# Fitting a minibinder helix to a CoA-binding domain

The site on this CoA-binding domain-containing protein from Bacillota posed a problem of mixed chemistry. Aromatic and aliphatic side chains lay among lysines, acidic residues and exposed loop backbone, so a binder had to cover nonpolar surface without stranding polar groups.

Target sequence: MDTIEKNKKEMLHRKVWAVVGATPDTEKFGYKIYKKLKAHGYTVYGINPKYEEIEGDKIYQSLKDLPQNLECVNMVVGPKVSKLILDEIKDLGIDYVWFQPGTFDEETIDKAEDFNLNIVYYDCVLVALGE

Starting binder, 85 residues: SREQLERVQATIADLVGALSPEAQEMHRRATTPGDYRALMKQVDKEVAERLAKADEDDVVNLFDLHFVIRERVKEAIRLLIELAQ

Folding the sequences together gives this model.
Amino acid sequence: MDTIEKNKKEMLHRKVWAVVGATPDTEKFGYKIYKKLKAHGYTVYGINPKYEEIEGDKIYQSLKDLPQNLECVNMVVGPKVSKLILDEIKDLGIDYVWFQPGTFDEETIDKAEDFNLNIVYYDCVLVALGE
Amino acid sequence: SREQLERVQATIADLVGALSPEAQEMHRRATTPGDYRALMKQVDKEVAERLAKADEDDVVNLFDLHFVIRERVKEAIRLLIELAQ
Repeated sequence: MDTIEKNKKEMLHRKVWAVVGATPDTEKFGYKIYKKLKAHGYTVYGINPKYEEIEGDKIYQSLKDLPQNLECVNMVVGPKVSKLILDEIKDLGIDYVWFQPGTFDEETIDKAEDFNLNIVYYDCVLVALGE
Repeated sequence: SREQLERVQATIADLVGALSPEAQEMHRRATTPGDYRALMKQVDKEVAERLAKADEDDVVNLFDLHFVIRERVKEAIRLLIELAQ
């Protein structure tokens, strides 16, 4: 089993996630992923500086503001923002990052690997959850 | 199973709902693996056209949409072939 498939399986067995790029716009994948993970029984926090809540759930401005430690981050923001968020991820000791399609470039992946993060890329968490 | 195919088709319908009326009609009429391959070519074309003028937020959403449609279309084709045997 390759490293990405191992990380994918490990992440899906974890319980506490953040969705970076969660949004109230129901047509965006940041909304779909946020809702689908919650529907599958995960504890899910949304991170987006533009919004205060999604359907009554509090949305946070940054990972450091969350009320508990995280296990997994689902990245639903562009490569530039993703690279910045990786610094927070390292500082907070979060070990698992799932990059949705379109959220990374080579520099992003190199940085995540330099931080020794367990990553998934070239995959969508909705597909993995059976949607 | 036929139930699995129907669920995948409903998912594709929802996803293609974000695309043109032409793509939506192609999905509505699709009954064979060839129909789904034609749909996927239309989806590829529409996504490429939208990416040419997308802003950063649209780019991420379009890549994810494209990926999920492709995976669901592949699954629909597989199920159609299995049901034909």

All structures and binding effects described here were computed, and none was measured. The binder met the target mainly through its fourth helix. Each variant was built on the running best, initially the starting design.

## The helix face over the target's Phe29 and Val127

The first variant carried Leu65→Ala, shortening a binder side chain that rested on the target's Phe29. In silico, the mutation left affinity about unchanged, and it was not kept. Alanine still reached Phe29, and the binder's Leu15 now met the ring too, suggesting that leucine's bulk was dispensable at 65.

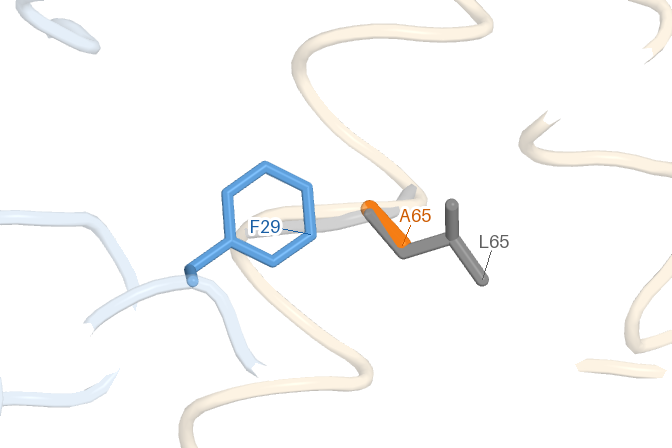
Leu65→Ala beside the target's Phe29, with the old side chain in gray, the new one in orange and target residues in blue. Throughout, dashed lines are the polar contacts of just the one model drawn; a bond that most other predictions lack is treated as absent in the text.

Leu65→Glu was then paired with Arg72→Phe. The leucine had touched the target's Phe29, while the arginine had lain against its Glu131 and hydrogen-bonded to that residue's backbone. The binder bearing both was predicted to stick far worse than the running best. Glu65 stayed against Phe29, but Phe72 only grazed Glu131. Either a charge beside the aromatic ring or the missing hydrogen bond could have been costly.

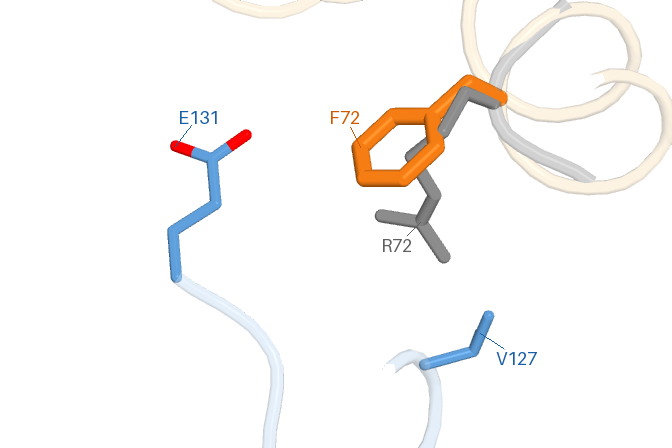
Arg72→Phe near the target's Val127 and Glu131.

Leu65→Met came with Val68→Trp, which replaced a valine nestled among the target's Phe29, Cys124 and Val127. In terms of predicted binding, the pair made the binder far inferior to the running best. No reliable bound arrangement emerged. Tryptophan may have been too large for the valine's space, though it was not tested alone.

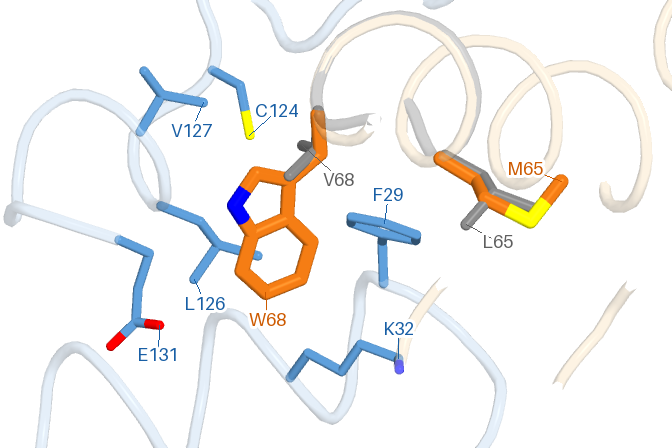
Val68→Trp and Leu65→Met, with target residues including Phe29, Cys124 and Val127.

## Opposite the target's Gln100 and Pro101

Phe67→Glu replaced a binder ring that spanned the target's Pro101, Tyr122, Asp123, Cys124 and Val127. Computed affinity fell sharply, and the binder could not be placed with confidence. A carboxylate probably made a poor cover for this largely nonpolar patch and may also have repelled Asp123.

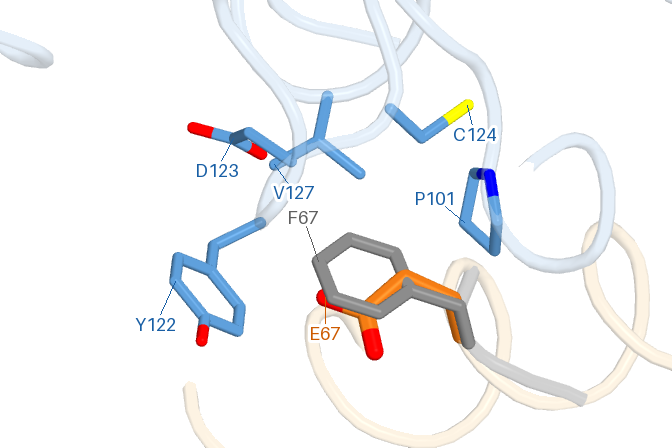
Phe67→Glu facing the target's Pro101, Tyr122, Asp123, Cys124 and Val127.

Asp64→His changed a residue that sat against the target's Phe29 and Pro101 and hydrogen-bonded to its Gln100. This binder was expected to hold the target much less well than the running best. Histidine kept those contacts, but the binder's Asp58 and Asn61 lost their side-chain contacts with the target's Lys28, and its Val60 shifted from the target's Val76 to Gly102. The larger ring seemed to have displaced the helix.

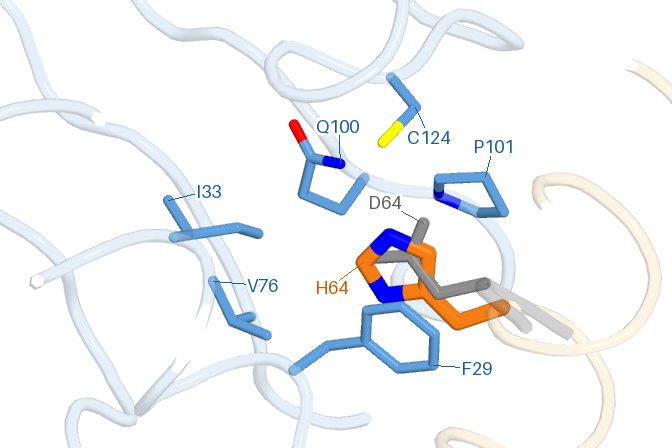
Asp64→His among target residues including Phe29, Gln100 and Pro101.

Asp64→Asn altered the same residue, with its contacts to Phe29, Gln100 and Pro101. For modelled binding, the result was superior, and it became the running best. Asparagine preserved the contacts and added a hydrogen bond to the backbone of the target's Pro101. Its amide can donate to a carbonyl, which a charged aspartate cannot, and removing a charge from these nonpolar surroundings may also have helped.

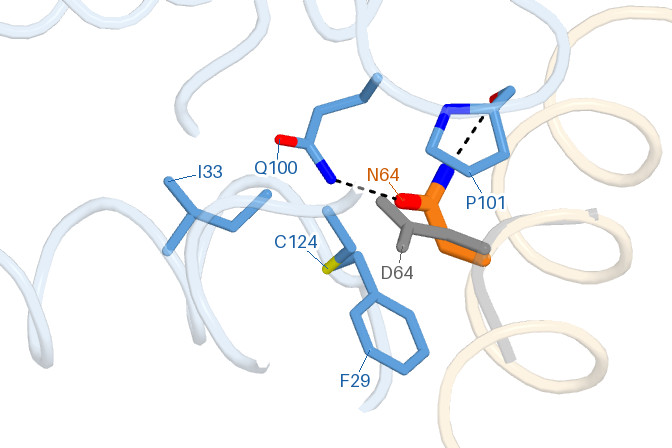
Asp64→Asn with target residues including Phe29, Gln100 and Pro101.

Asp57→Trp and Val60→Tyr came next. The aspartate had formed a salt bridge with the target's Lys50, and the valine had touched its Val76 and Thr103. Together, the mutations greatly lowered calculated affinity. Trp57 merely brushed the target's Glu27 and Lys28, while Tyr60 spread over its Val76, Val77, Gly78 and Gly102. The binder's Asn64 lost its bond to the Pro101 backbone, so the added bulk may have disturbed the fit.

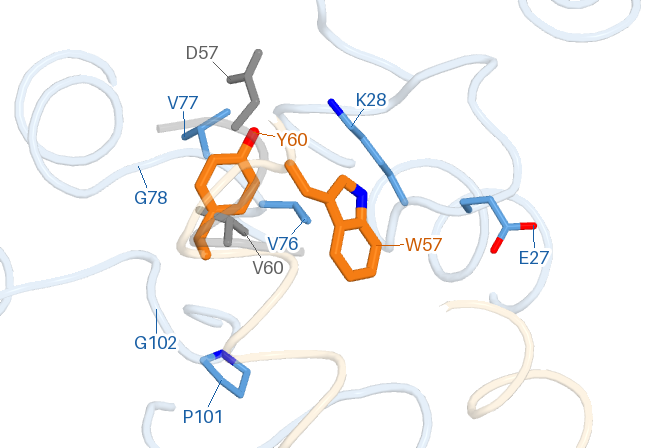
Val60→Tyr and Asp57→Trp, with target residues including Glu27, Lys28, Val76 and Gly102.

Asn64→Val and Phe67→Leu together replaced the amide bonded to the target's Gln100 and Pro101 and the ring lying between its Pro101 and Val127. The binder bearing them was predicted to stick far more weakly than the running best, and its position on the target was uncertain. Lost hydrogen bonds, thinner coverage of the nonpolar patch, or both could have been responsible.

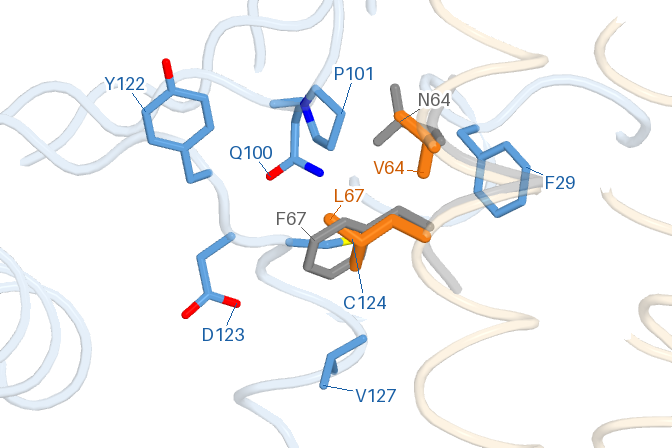
Phe67→Leu and Asn64→Val, with target residues including Gln100, Pro101, Tyr122 and Val127.

## Around the target's Lys28 and Lys32

Asn61→Leu changed a binder residue that leaned on the target's Lys28 and hydrogen-bonded to the backbone of its Phe29. In predicted binding, the variant was inferior to the running best. Leucine touched Phe29 but could not make the hydrogen bond, and the salt bridges from the binder's Asp57 and Asp58 disappeared. The position appeared to need a polar partner for the target's backbone.

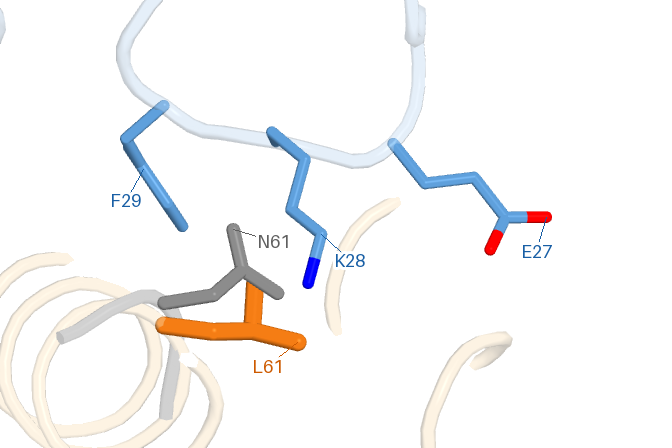
Asn61→Leu beside the target's Glu27, Lys28 and Phe29.

Leu15→Tyr, on the binder's first helix, accompanied Arg72→Ser. The leucine had only skimmed the target's Phe29, and the arginine had bonded to its Glu131 backbone. In silico, the pair lowered affinity. Tyr15 reached the target's Phe29 and Lys32, but Ser72 made no lasting contact and the salt bridge from the binder's Asp57 was lost. The new aromatic contacts may not have repaid those losses.

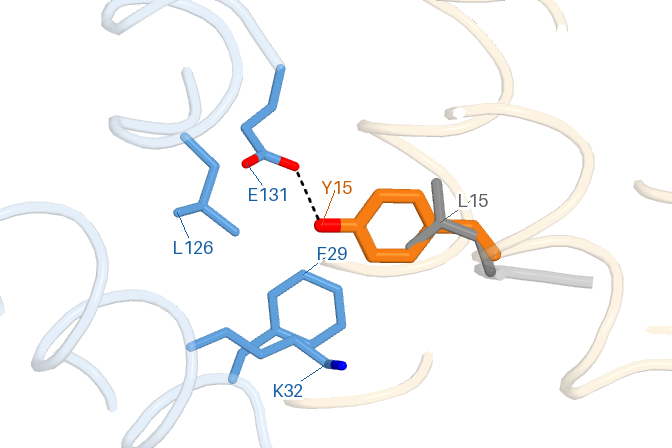
Leu15→Tyr near the target's Phe29, Lys32, Leu126 and Glu131.

Asp14→Glu and Arg70→Glu changed binder residues that had no consistent contact with the target. This variant was expected to stick about as well as the running best and was not retained. Glu14 just reached the target's Lys32, and Glu70 stayed clear of the target, which probably explained why even a charge reversal mattered so little.

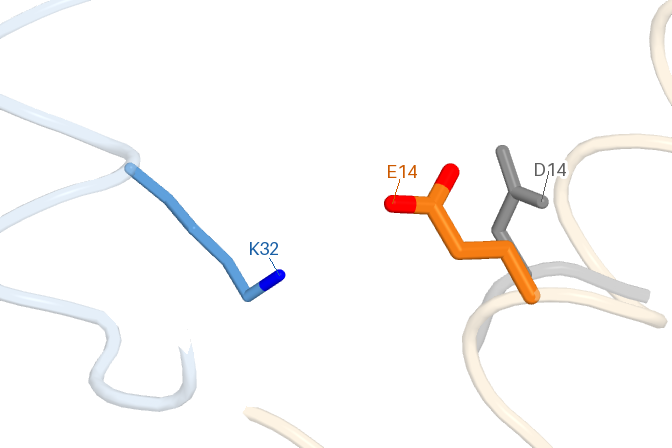
Asp14→Glu near the target's Lys32.

Asn61→Gln was combined with Phe67→Asp. The asparagine had engaged the target's Lys28 and Phe29 backbone, and the phenylalanine had covered the patch from its Pro101 to Val127. Modelled binding was far inferior to that of the running best. Gln61 reproduced the asparagine's contacts, whereas Asp67 retained only Pro101. Given the earlier result with glutamate at 67, losing the ring was the likelier cause.

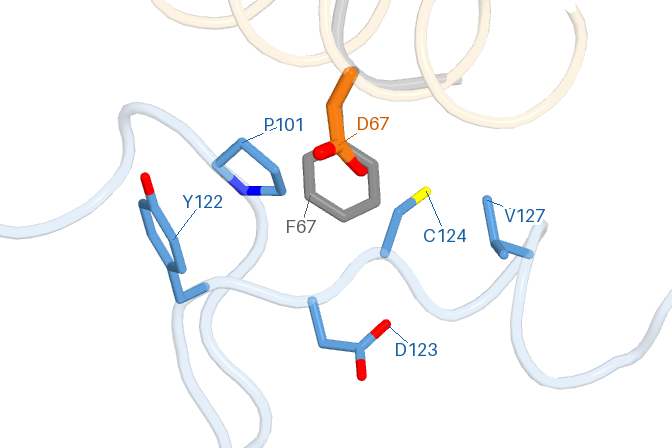
Phe67→Asp facing the target's Pro101, Tyr122, Asp123, Cys124 and Val127.

Asn61→Glu, at the same Lys28 and Phe29 contact, came with Phe63→Lys, replacing a ring that lay on the target's Pro101 and Gly102. The pair raised computed affinity, and this variant became the running best. Glu61 kept the Lys28 contact and the backbone hydrogen bond while also resting against Phe29. Lys63 still lay on Pro101 and Gly102, although the salt bridges from the binder's Asp57 and Asp58 were gone. A carboxylate plausibly suited a backbone NH next to a lysine, but neither mutation could be credited alone.

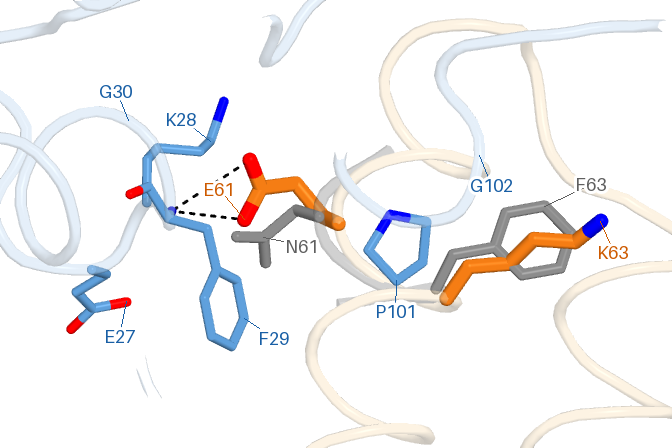
Asn61→Glu and Phe63→Lys, with target residues including Lys28, Phe29, Pro101 and Gly102.

## From the target's Pro79 across to Phe29

Glu56→Asp shortened a binder side chain that touched the target's Gly78 and Pro79. The resulting binder was predicted to hold on about as well as the running best, which stayed in place. Aspartate made no persistent contact, suggesting that this peripheral interaction contributed little.

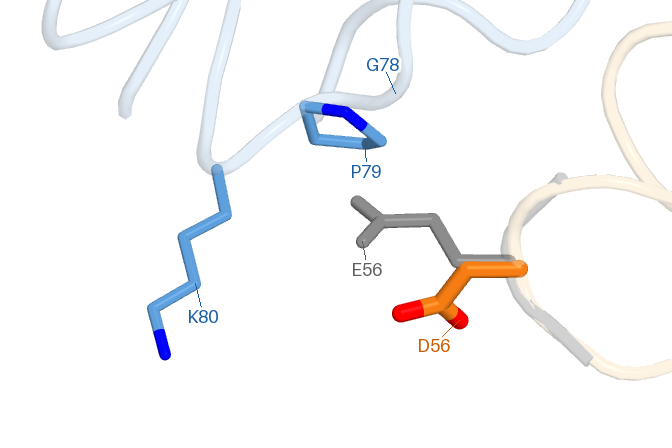
Glu56→Asp near the target's Gly78, Pro79 and Lys80.

Asn64→Val was next paired with Leu65→Met. Both original residues touched the target's Phe29, and the asparagine also bonded to its Gln100 and Pro101. In expected binding, the variant was on par with the running best and was not adopted. Val64 lost the hydrogen bonds but still met Phe29 and Pro101, while Met65 and the binder's Leu15 both touched Phe29. Nonpolar contact may have compensated. This cast suspicion on Leu67 and Trp68 in the earlier pairings, although those were built on different backgrounds.

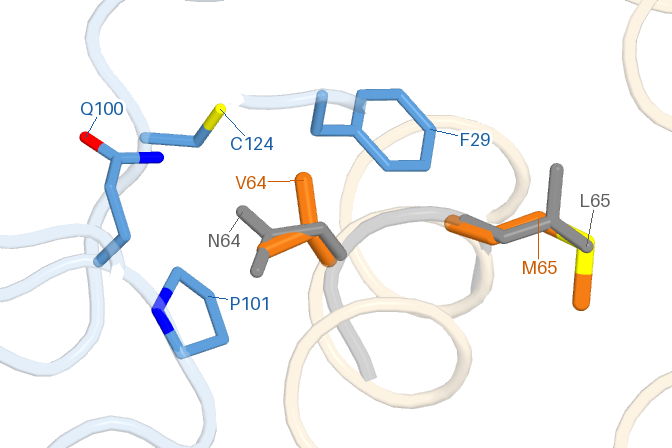
Asn64→Val and Leu65→Met beside the target's Phe29, Gln100, Pro101 and Cys124.

Glu56→His and Glu61→Lys replaced the glutamate on the target's Gly78 and Pro79 and the one engaging its Lys28 and Phe29. In silico, affinity dropped steeply, and no dependable complex was obtained. Lysine at 61 could not accept the backbone hydrogen bond and might have repelled Lys28, though a contribution from His56 could not be excluded.

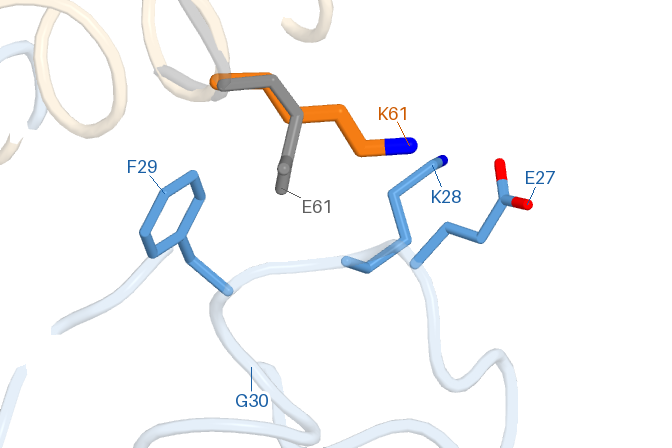
Glu61→Lys, with the variant laid onto the earlier design's pose, beside the target's Glu27, Lys28, Phe29 and Gly30.

## What the target favored

The best design overall carried Asn61→Glu, Phe63→Lys and Asp64→Asn. It was predicted to bind far better than the start, with a confidently modelled interface.

Final binder: SREQLERVQATIADLVGALSPEAQEMHRRATTPGDYRALMKQVDKEVAERLAKADEDDVVELKNLHFVIRERVKEAIRLLIELAQ

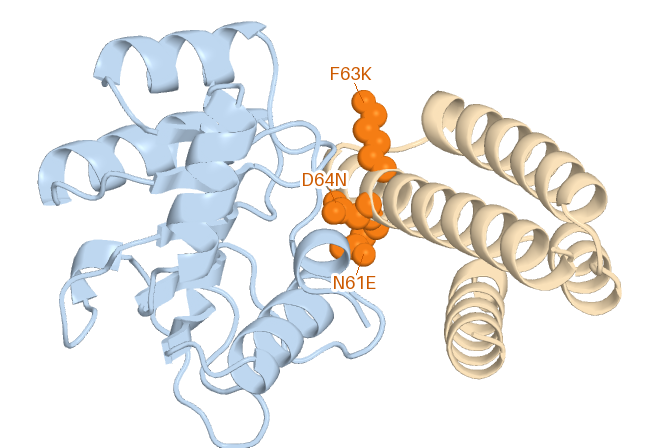
The final complex, with the target in pale blue, the binder in pale orange and side chains that differ from the start as orange spheres.

The predictions favored an interface carried by binder positions 61, 64 and 67. Position 61 suited a hydrogen-bond acceptor for the target's Phe29 backbone, with glutamate in the best design. Position 64 preferred a compact, neutral side chain: asparagine bonded to the target's Gln100 and Pro101, and valine was tolerated in one combination. Position 67 favored phenylalanine over the nonpolar patch, as every variant replacing it fared far worse.

Around that core, the models supported keeping the binder's Val60, Val68 and Arg72, though each was changed only in pairs. Position 65 accepted several nonpolar residues, 63 accommodated lysine, and 14, 56 and 70 tolerated the changes tried. The predictions argued against an acid at 67, histidine at 64 and leucine at 61 and, less certainly, against lysine at 61 or large aromatics at 60 and 68.